User: The target is a DinB-like domain-containing protein from Hymenobacter, possibly just one domain of it: MLPLPDKPLAEPLARLQHLLDLLNRHFPDYDELELSRPLQPGGWSRRQILGHLLDSATNNYRRFVLCQLEPEPFHMTSYQQDGWVACGAYQAPPATELLQLWTLYNRQLARLLDQLTPAALQHRCEFENGYNVTLGWVVEDYVVHMEHHIRQIIG

The starting design is a 63-residue minibinder: MKLSREEFLELYRIAREVYLANGMNKEVLEEYVKTLKEYGGDDWDEDDIDDLVSEFLDLMNLF

Predicted structure:
Amino acid sequence: MLPLPDKPLAEPLARLQHLLDLLNRHFPDYDELELSRPLQPGGWSRRQILGHLLDSATNNYRRFVLCQLEPEPFHMTSYQQDGWVACGAYQAPPATELLQLWTLYNRQLARLLDQLTPAALQHRCEFENGYNVTLGWVVEDYVVHMEHHIRQIIG
Amino acid sequence: MKLSREEFLELYRIAREVYLANGMNKEVLEEYVKTLKEYGGDDWDEDDIDDLVSEFLDLMNLF
């Protein structure tokens, strides 16, 4: 059976756009206290979760580019997410600026993803435990991860 | 490694949903991983549970 879609990332890109729209609709409804207080004791605030999503975009943008340029397998390494959030100072800027930056960066990231060829999507990426996935899997998981965190923000 | 690649990836995505839905609580993740013993095909010991929790957390720290 031949594959029907000619756009292998159509579903994750549509979901990405939906998530950008969703957070932009709901995030402005929170006041400063609601944005800045931790959602759980010892945890991140809504601002910090959004900042983490910006860090996620930063780290994954690099991977989407490098996986196309480097020999197989591309070795994926974790990053110190709590440290990144602490260094990012996401409690400081106007919340609207953080939201705009995240939105615009993800629009650029979506353009990058839309240009990935079928060959690029088959490029092997290797986890620290030695298991491999395709770049296509990493793209899908980027969006799934974003969706989980947006649900943390808007409840 | 007690799981096939396919089993690992499938269970990782469920583990992440559980972890994030429960406030990034490591204890909840550990309890979830303990329930996975039937996927292991063998009796898992405490080290196997700890190893899988660490591998799931490592993957969570990629994204």

How does it sit on the target?

Model: It has no reliable placement, so no contacts can be assigned. All structures and outcomes here are computed, not measured. Each candidate makes replacements in the binder and is compared with the best design so far.

User: The first candidate combines p.Arg13Asn in helix 1, p.Leu59Met and p.Met60Ile in helix 3, and p.Phe63Tyr at the tail, none with known partners. Is the predicted effect on affinity positive, negative, or null?

Model: Negative. The binder remains unplaced, so contacts offer no explanation, and the starting design stays.

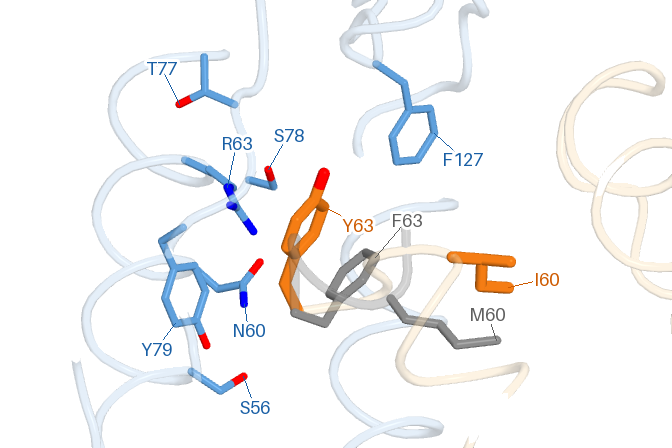
Replacements p.Phe63Tyr and p.Met60Ile near target Ser56, Arg63 and Tyr79, with old side chains gray, new ones orange and target residues blue. Dashes in these pictures mark polar contacts in a single prediction; the text goes by what most predictions agree on, which may be fewer bonds.

User: What do p.Arg5Lys and p.Phe8Glu, in the still unplaced helix 1, do to predicted affinity?

Model: They leave it about the same. There is still no dependable pose, so this says little about either position. Neither is kept.

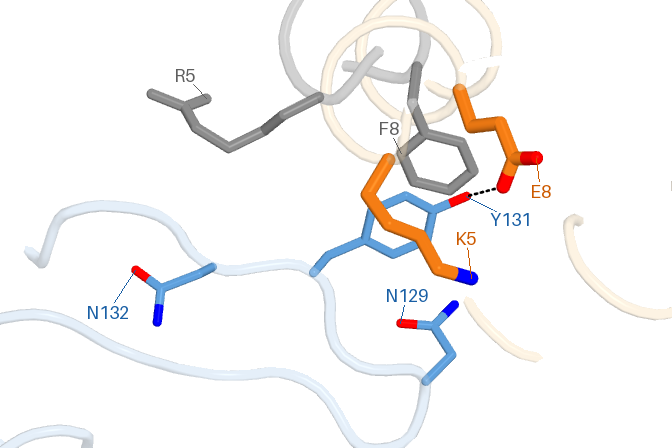
Replacements p.Arg5Lys and p.Phe8Glu near target Asn129, Tyr131 and Asn132.

User: Take p.Leu3Ile in the opening loop and p.Glu17Ala in helix 1, again without known partners. Is this variant predicted to be the better binder?

Model: Yes, predicted better, and both carry forward. The binder now settles into a pose, though neither new residue touches the target steadily. Alanine favors helices and removes a charge, which might help, but the two effects cannot be separated.

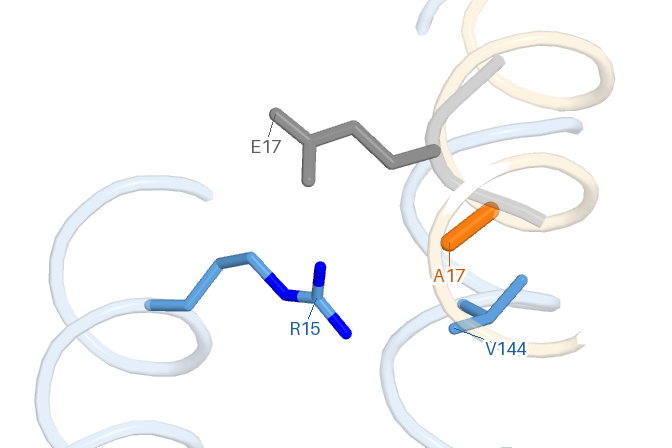
Replacement p.Glu17Ala, superimposed near target Arg15 and Val144.

User: Binder Arg13 now rests on target Trp137 and forms a salt bridge with Glu140, while binder Glu55 in helix 3 hydrogen-bonds to target Asn129. Is the modelled effect of p.Arg13Gly with p.Glu55Thr positive, negative, or null?

Model: Negative. The pose becomes uncertain, and both are dropped. Glycine has no side chain to cover the tryptophan, and both new residues suit helices poorly, so either could be responsible.

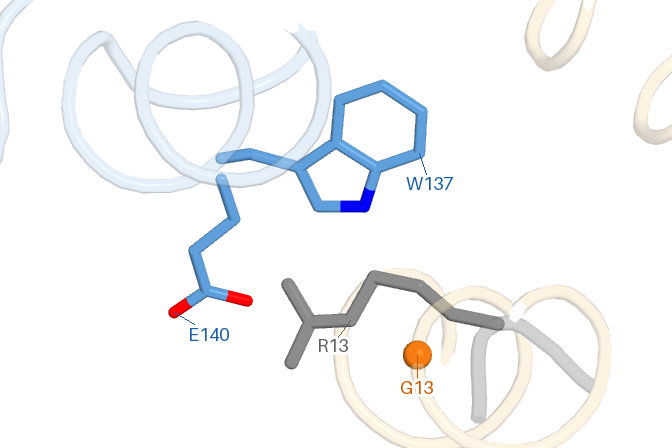
Replacement p.Arg13Gly, superimposed near target Trp137 and Glu140.

User: Binder Leu20 in helix 1 lies against target His148. What does p.Leu20Ile do to predicted affinity?

Model: Raises it, and the replacement is kept. Ile20 reaches target His149 and Gln152 as well as His148, suggesting that its branching fits this patch better. The gain comes despite lost hydrogen bonds from binder Glu55 to target Asn129 and from the binder's Asn61 backbone to target Gln81.

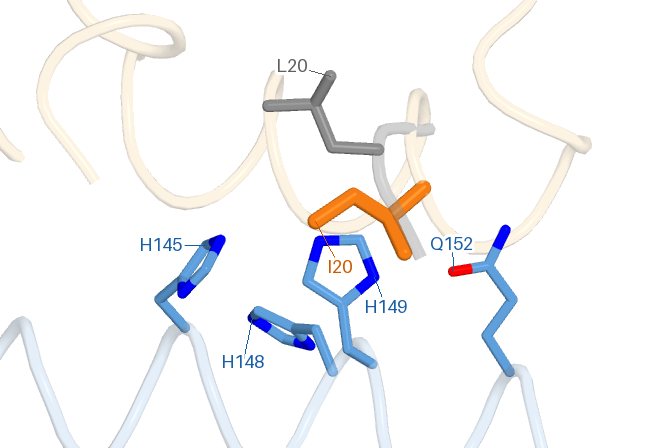
Replacement p.Leu20Ile, superimposed near target His145, His148, His149 and Gln152.

User: Binder Arg16 in helix 1 makes a salt bridge with target Asp141 and leans on His145. Binder Asn61 in helix 3 bonds backbone to backbone with target Tyr79. Is p.Arg16Lys with p.Asn61Ala predicted to bind better?

Model: No, predicted comparable, so neither is adopted. Lys16 retains the salt bridge while shifting onto target His148, and Ala61 retains the backbone bond. Both old roles seem covered, with minor contacts traded elsewhere.

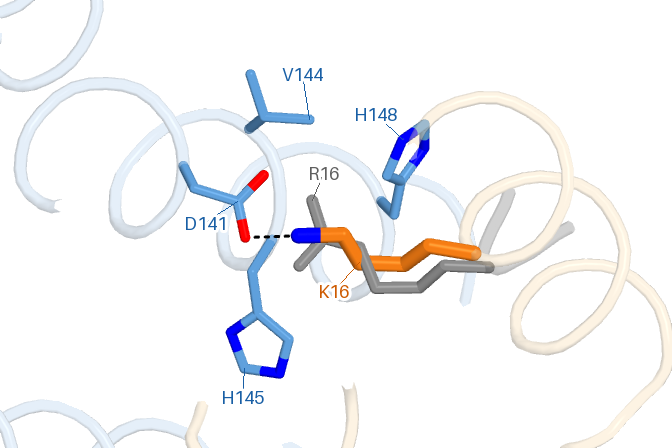
Replacement p.Arg16Lys near target Asp141, His145 and His148.

User: Binder Tyr12 in helix 1 grazes target Trp137 and Asp141, and the binder's Met60 backbone hydrogen-bonds to target Gln81. Is the computed effect of p.Tyr12Ser with p.Met60Gln positive, negative, or null?

Model: Strongly negative. The binder loses its defined placement, and the pair is rejected. Such light contacts hardly explain that. Removing a ring and a nonpolar chain may weaken the binder's own packing, but neither change is isolated.

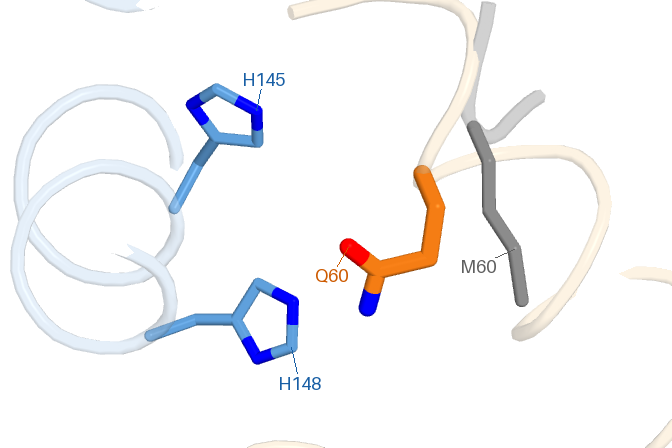
Replacement p.Met60Gln near target His145 and His148.

User: The binder's last residue, Phe63, nestles against target Met76, Asp141 and His145, with backbone hydrogen bonds to Ser56 and Tyr79. What does p.Phe63Lys do to predicted affinity alongside p.Arg16Lys, at the bridge to target Asp141?

Model: Reduces it greatly. No reliable pose survives, and both are discarded. Since Lys16 is tolerated in the earlier pairing, suspicion falls on Lys63, which puts a flexible, charged chain where a ring sat.

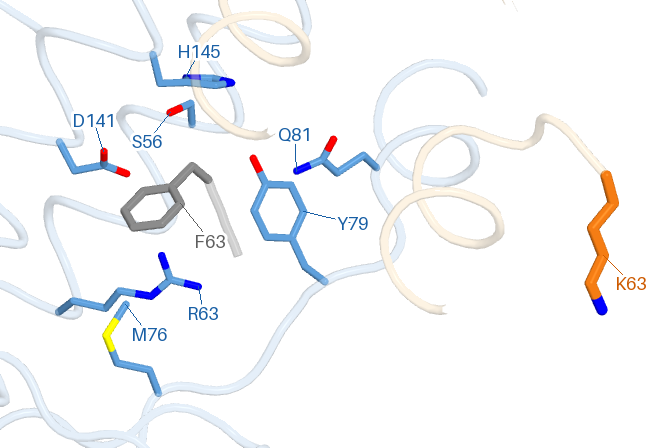
Replacement p.Phe63Lys, superimposed near target Ser56, Met76, Tyr79, Asp141 and His145.

User: Binder Lys2 in the opening loop has no steady partner. Is the p.Lys2Arg variant predicted to be the better binder?

Model: No, predicted comparable. Arginine preserves the charge and finds no partner either, which probably explains the indifference. Lys2 stays.

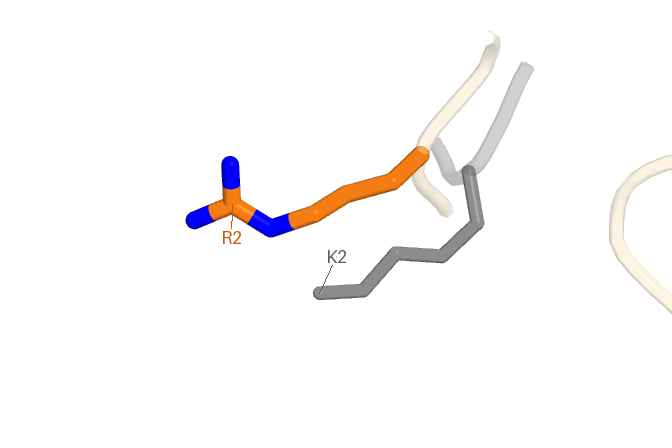
Replacement p.Lys2Arg, with no target residue close enough to draw.

User: In the best design so far, binder Arg13 lies against target Trp137 and Asp141, forming a salt bridge with the latter. Is the predicted effect of p.Arg13Lys positive, negative, or null?

Model: Essentially null, and Arg13 stays. Lysine still covers target Trp137 but loses the salt bridge, while the binder's tail adds contacts with target Gln81 and Tyr142. That particular bridge therefore seems dispensable.

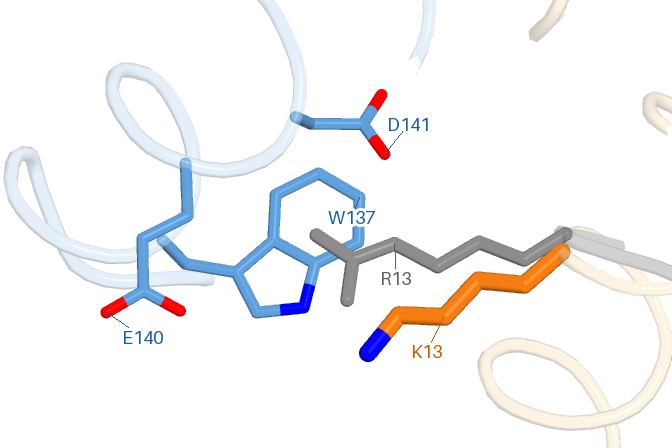
Replacement p.Arg13Lys near target Trp137, Glu140 and Asp141.

User: At that same position against target Trp137 and Asp141, what does p.Arg13Leu do to predicted affinity?

Model: Reduces it sharply. The placement becomes unreliable, and leucine is rejected. Arginine and lysine both offer a long stem for the tryptophan and a positive tip near target Glu140 and Asp141. That combination appears to matter, even without a direct bridge.

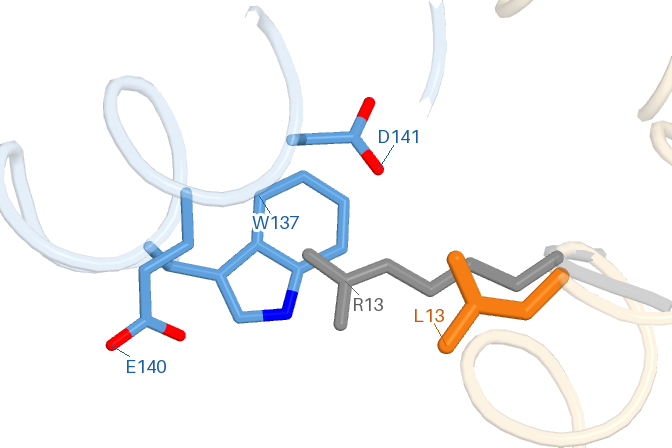
Replacement p.Arg13Leu, superimposed near target Trp137, Glu140 and Asp141.

User: Binder Ala17 now touches target His148, and binder Phe63 sits against target Met76, Asp141 and His145. Is p.Ala17Tyr with p.Phe63Thr predicted to bind better?

Model: No, predicted far worse, with no trustworthy pose, so neither is kept. Tyrosine may crowd helix 1 against the target, or threonine may be too small to replace the ring, or both.

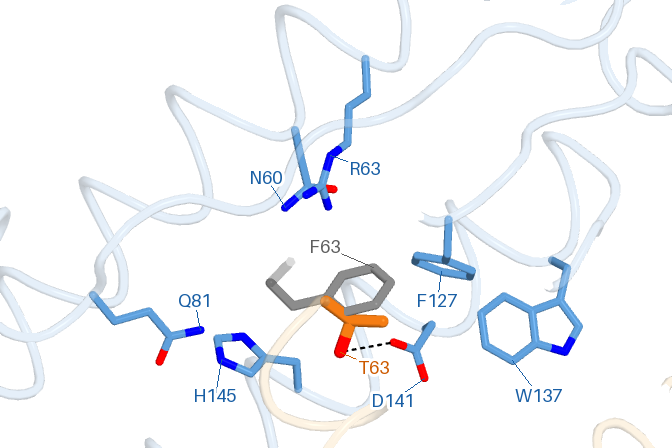
Replacement p.Phe63Thr near target Asn60, Arg63, Trp137, Asp141 and His145.

User: Now p.Phe63Arg alone changes that ring beside target Met76, Asp141 and His145. Is the computed effect on affinity positive, negative, or null?

Model: Strongly negative. The pose is lost, and Phe63 stays. This isolates the position: even with target Asp141 nearby, a positive charge is no substitute. The site probably wants a bulky nonpolar ring, consistent with the lysine and threonine candidates. The earlier tyrosine came with too many other changes to judge.

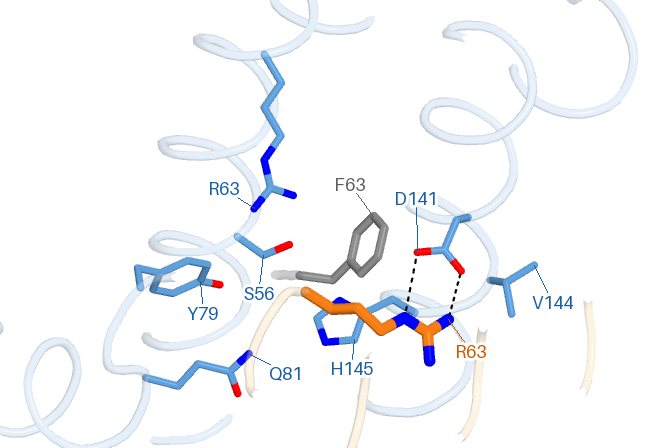
Replacement p.Phe63Arg near target Ser56, Arg63, Tyr79, Asp141 and His145.

User: Binder Ile3 just brushes target Tyr131, and binder Glu55 only skims target Asn129. What do p.Ile3Leu, restoring the starting residue, and p.Glu55Gln do to predicted affinity?

Model: They raise it, and both carry forward. The Leu3 backbone hydrogen-bonds to target Tyr131, while Gln55 rests against target Asn129 and hydrogen-bonds to it. A neutral amide may suit a loop that also carries the target's acidic Glu128, though the credit cannot be divided. Binder Leu62 also gains contact with target Arg63, and binder Asp58 moves near Glu128.

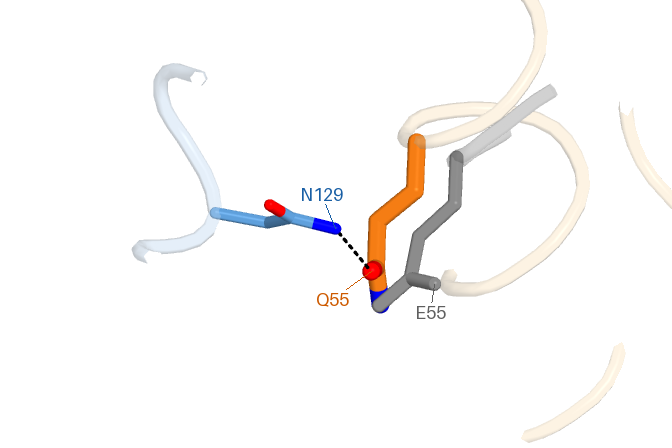
Replacement p.Glu55Gln near target Asn129.

User: Binder Arg16 still bridges to target Asp141 and leans on His145. Is the p.Arg16Gln variant predicted to be the better binder?

Model: Yes, predicted better, and it is kept. Gln16 hydrogen-bonds to target Asp141 and lies against both His145 and His148, while binder Phe63 gains contact with target Trp137. With lysine merely comparable to arginine, a shorter, neutral partner seems to fit these histidines better than a positive one.

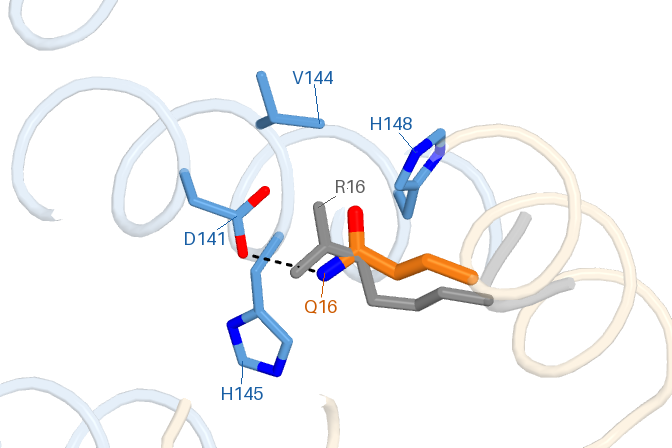
Replacement p.Arg16Gln near target Asp141, His145 and His148.

User: Binder Leu9 in helix 1 sits against target Val133 and Trp137. Is the predicted effect of p.Leu9Trp positive, negative, or null?

Model: Strongly negative, so Leu9 stays. Tryptophan keeps both contacts and adds target Phe127 and Tyr131. However, hydrogen bonds disappear from binder Leu3, Arg5 and Gln16 to target Tyr131, Asn132 and Asp141, respectively. The larger ring probably wedges helix 1 out of position.

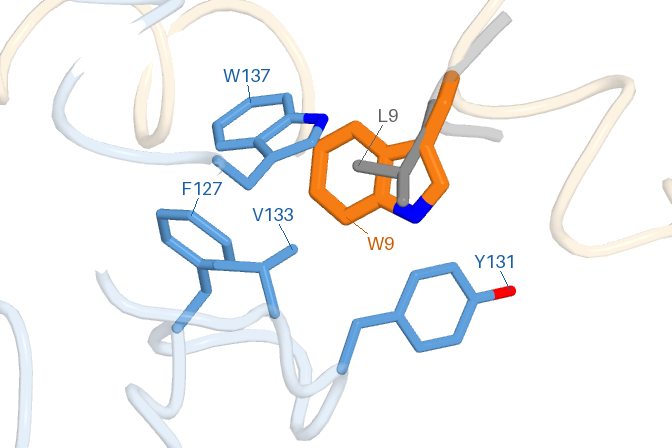
Replacement p.Leu9Trp near target Phe127, Tyr131, Val133 and Trp137.

User: Binder Arg5 rests on target Tyr131 and bonds to the Asn132 backbone. Binder Met24, in a loop, touches target Trp44, and binder Leu59 touches target Phe127. Binder Asn61 meets target Gln81 and the Tyr79 backbone. What do p.Arg5Lys, p.Met24Gln, p.Leu59Val and p.Asn61Ala together do to predicted affinity?

Model: They raise it, and all four carry forward. Lys5 and Val59 preserve the old contacts. Gln24 stays on target Trp44 and adds a hydrogen bond to Gln152, and the Ala61 backbone bonds to both target Tyr79 and Gln81. Binder Phe8 also reaches target Phe127, and binder Ile20 makes a backbone bond with target Gln152. The added hydrogen bonds plausibly help, but no single replacement can be credited.

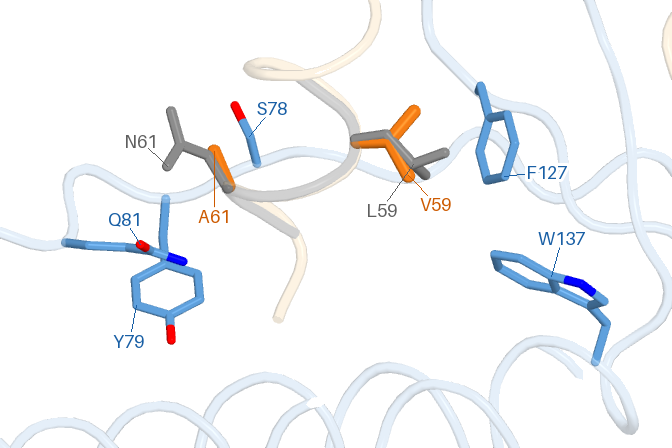
Replacements p.Asn61Ala and p.Leu59Val near target Tyr79, Gln81 and Phe127.

User: Binder Asp58 in helix 3 lies close to the similarly charged target Glu128. Is the p.Asp58Asn variant predicted to be the better binder?

Model: No, predicted comparable, and Asp58 stays. Asn58 turns the repulsion into a hydrogen bond with target Glu128, but to no clear benefit. Perhaps water already screens the two charges.

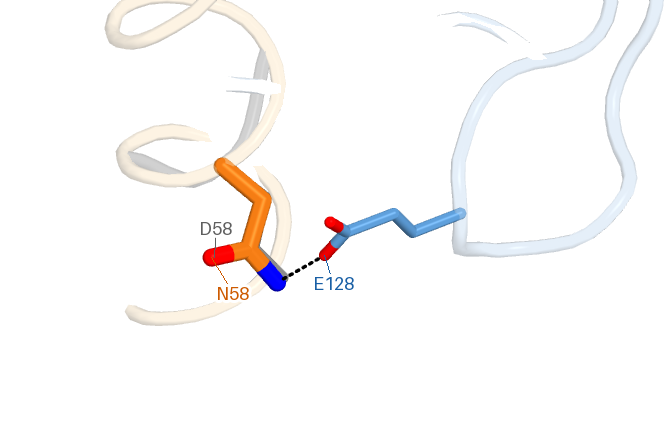
Replacement p.Asp58Asn near target Glu128.

User: Binder Glu6 and Ile14 in helix 1 have no steady target partners. Is the predicted effect of p.Glu6Asp with p.Ile14Lys positive, negative, or null?

Model: Essentially null, and neither is adopted. The new residues find no partners either, so they probably lie outside the interface.

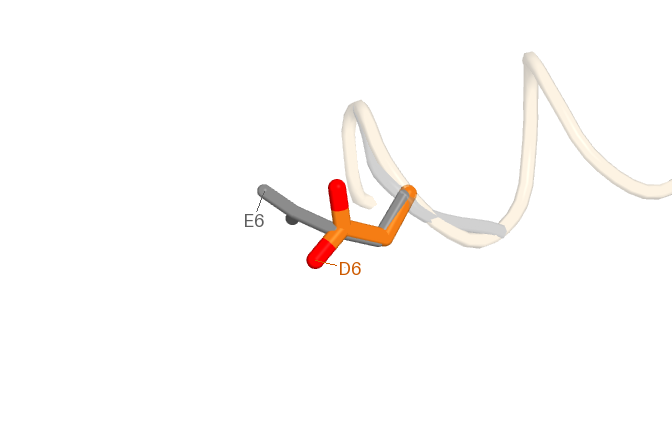
Replacements p.Glu6Asp and p.Ile14Lys, with no target residue close enough to draw.

User: Which design comes out best overall?

Model: The one carrying p.Arg5Lys, p.Arg16Gln, p.Glu17Ala, p.Leu20Ile, p.Met24Gln, p.Glu55Gln, p.Leu59Val and p.Asn61Ala. It is predicted to bind far better than the start, with a confidently modelled interface.

Its sequence is: MKLSKEEFLELYRIAQAVYIANGQNKEVLEEYVKTLKEYGGDDWDEDDIDDLVSQFLDVMALF

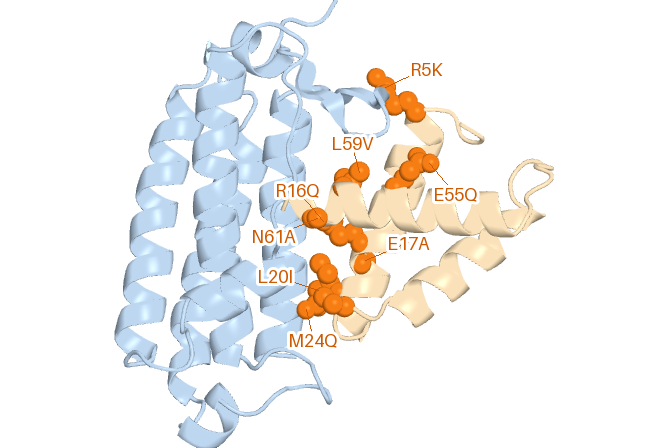
The final complex, with the target pale blue, the binder pale orange and side chains that differ from the start as orange spheres.

User: What does this target want from a binder?

Model: The predictions favor a helix laid along the target from Tyr131 to Gln152. At one end, binder Phe8 and a medium-sized nonpolar Leu9 cover the patch formed by target Phe127, Tyr131, Val133 and Trp137. In the middle, binder Tyr12 and a long, positive side chain at 13 meet target Trp137 and Asp141. Further along, neutral Gln16 and branched Ile20 suit the target's histidines, and binder Gln24 reaches target Trp44 and Gln152.

They also favor a tail anchored by binder Phe63, its ring against target Trp137, Val138, Tyr142 and His145. Binder positions 60 to 63 supply backbone hydrogen bonds, including those to target Tyr79 and Gln81. Nearby, binder Val59 and Leu62 cover target Phe127, and binder Gln55 pairs with target Asn129.

The predictions argue against tryptophan at binder position 9, leucine at 13 and a positive side chain at 63. Shrinking Tyr12 or enlarging Ala17 also looks risky, though each appears only in combination. The changes at 2, 6, 14 and 58 make little computed difference. Overall, the models favor side chains that fit without displacing their neighbors over extra bulk or a salt bridge for its own sake.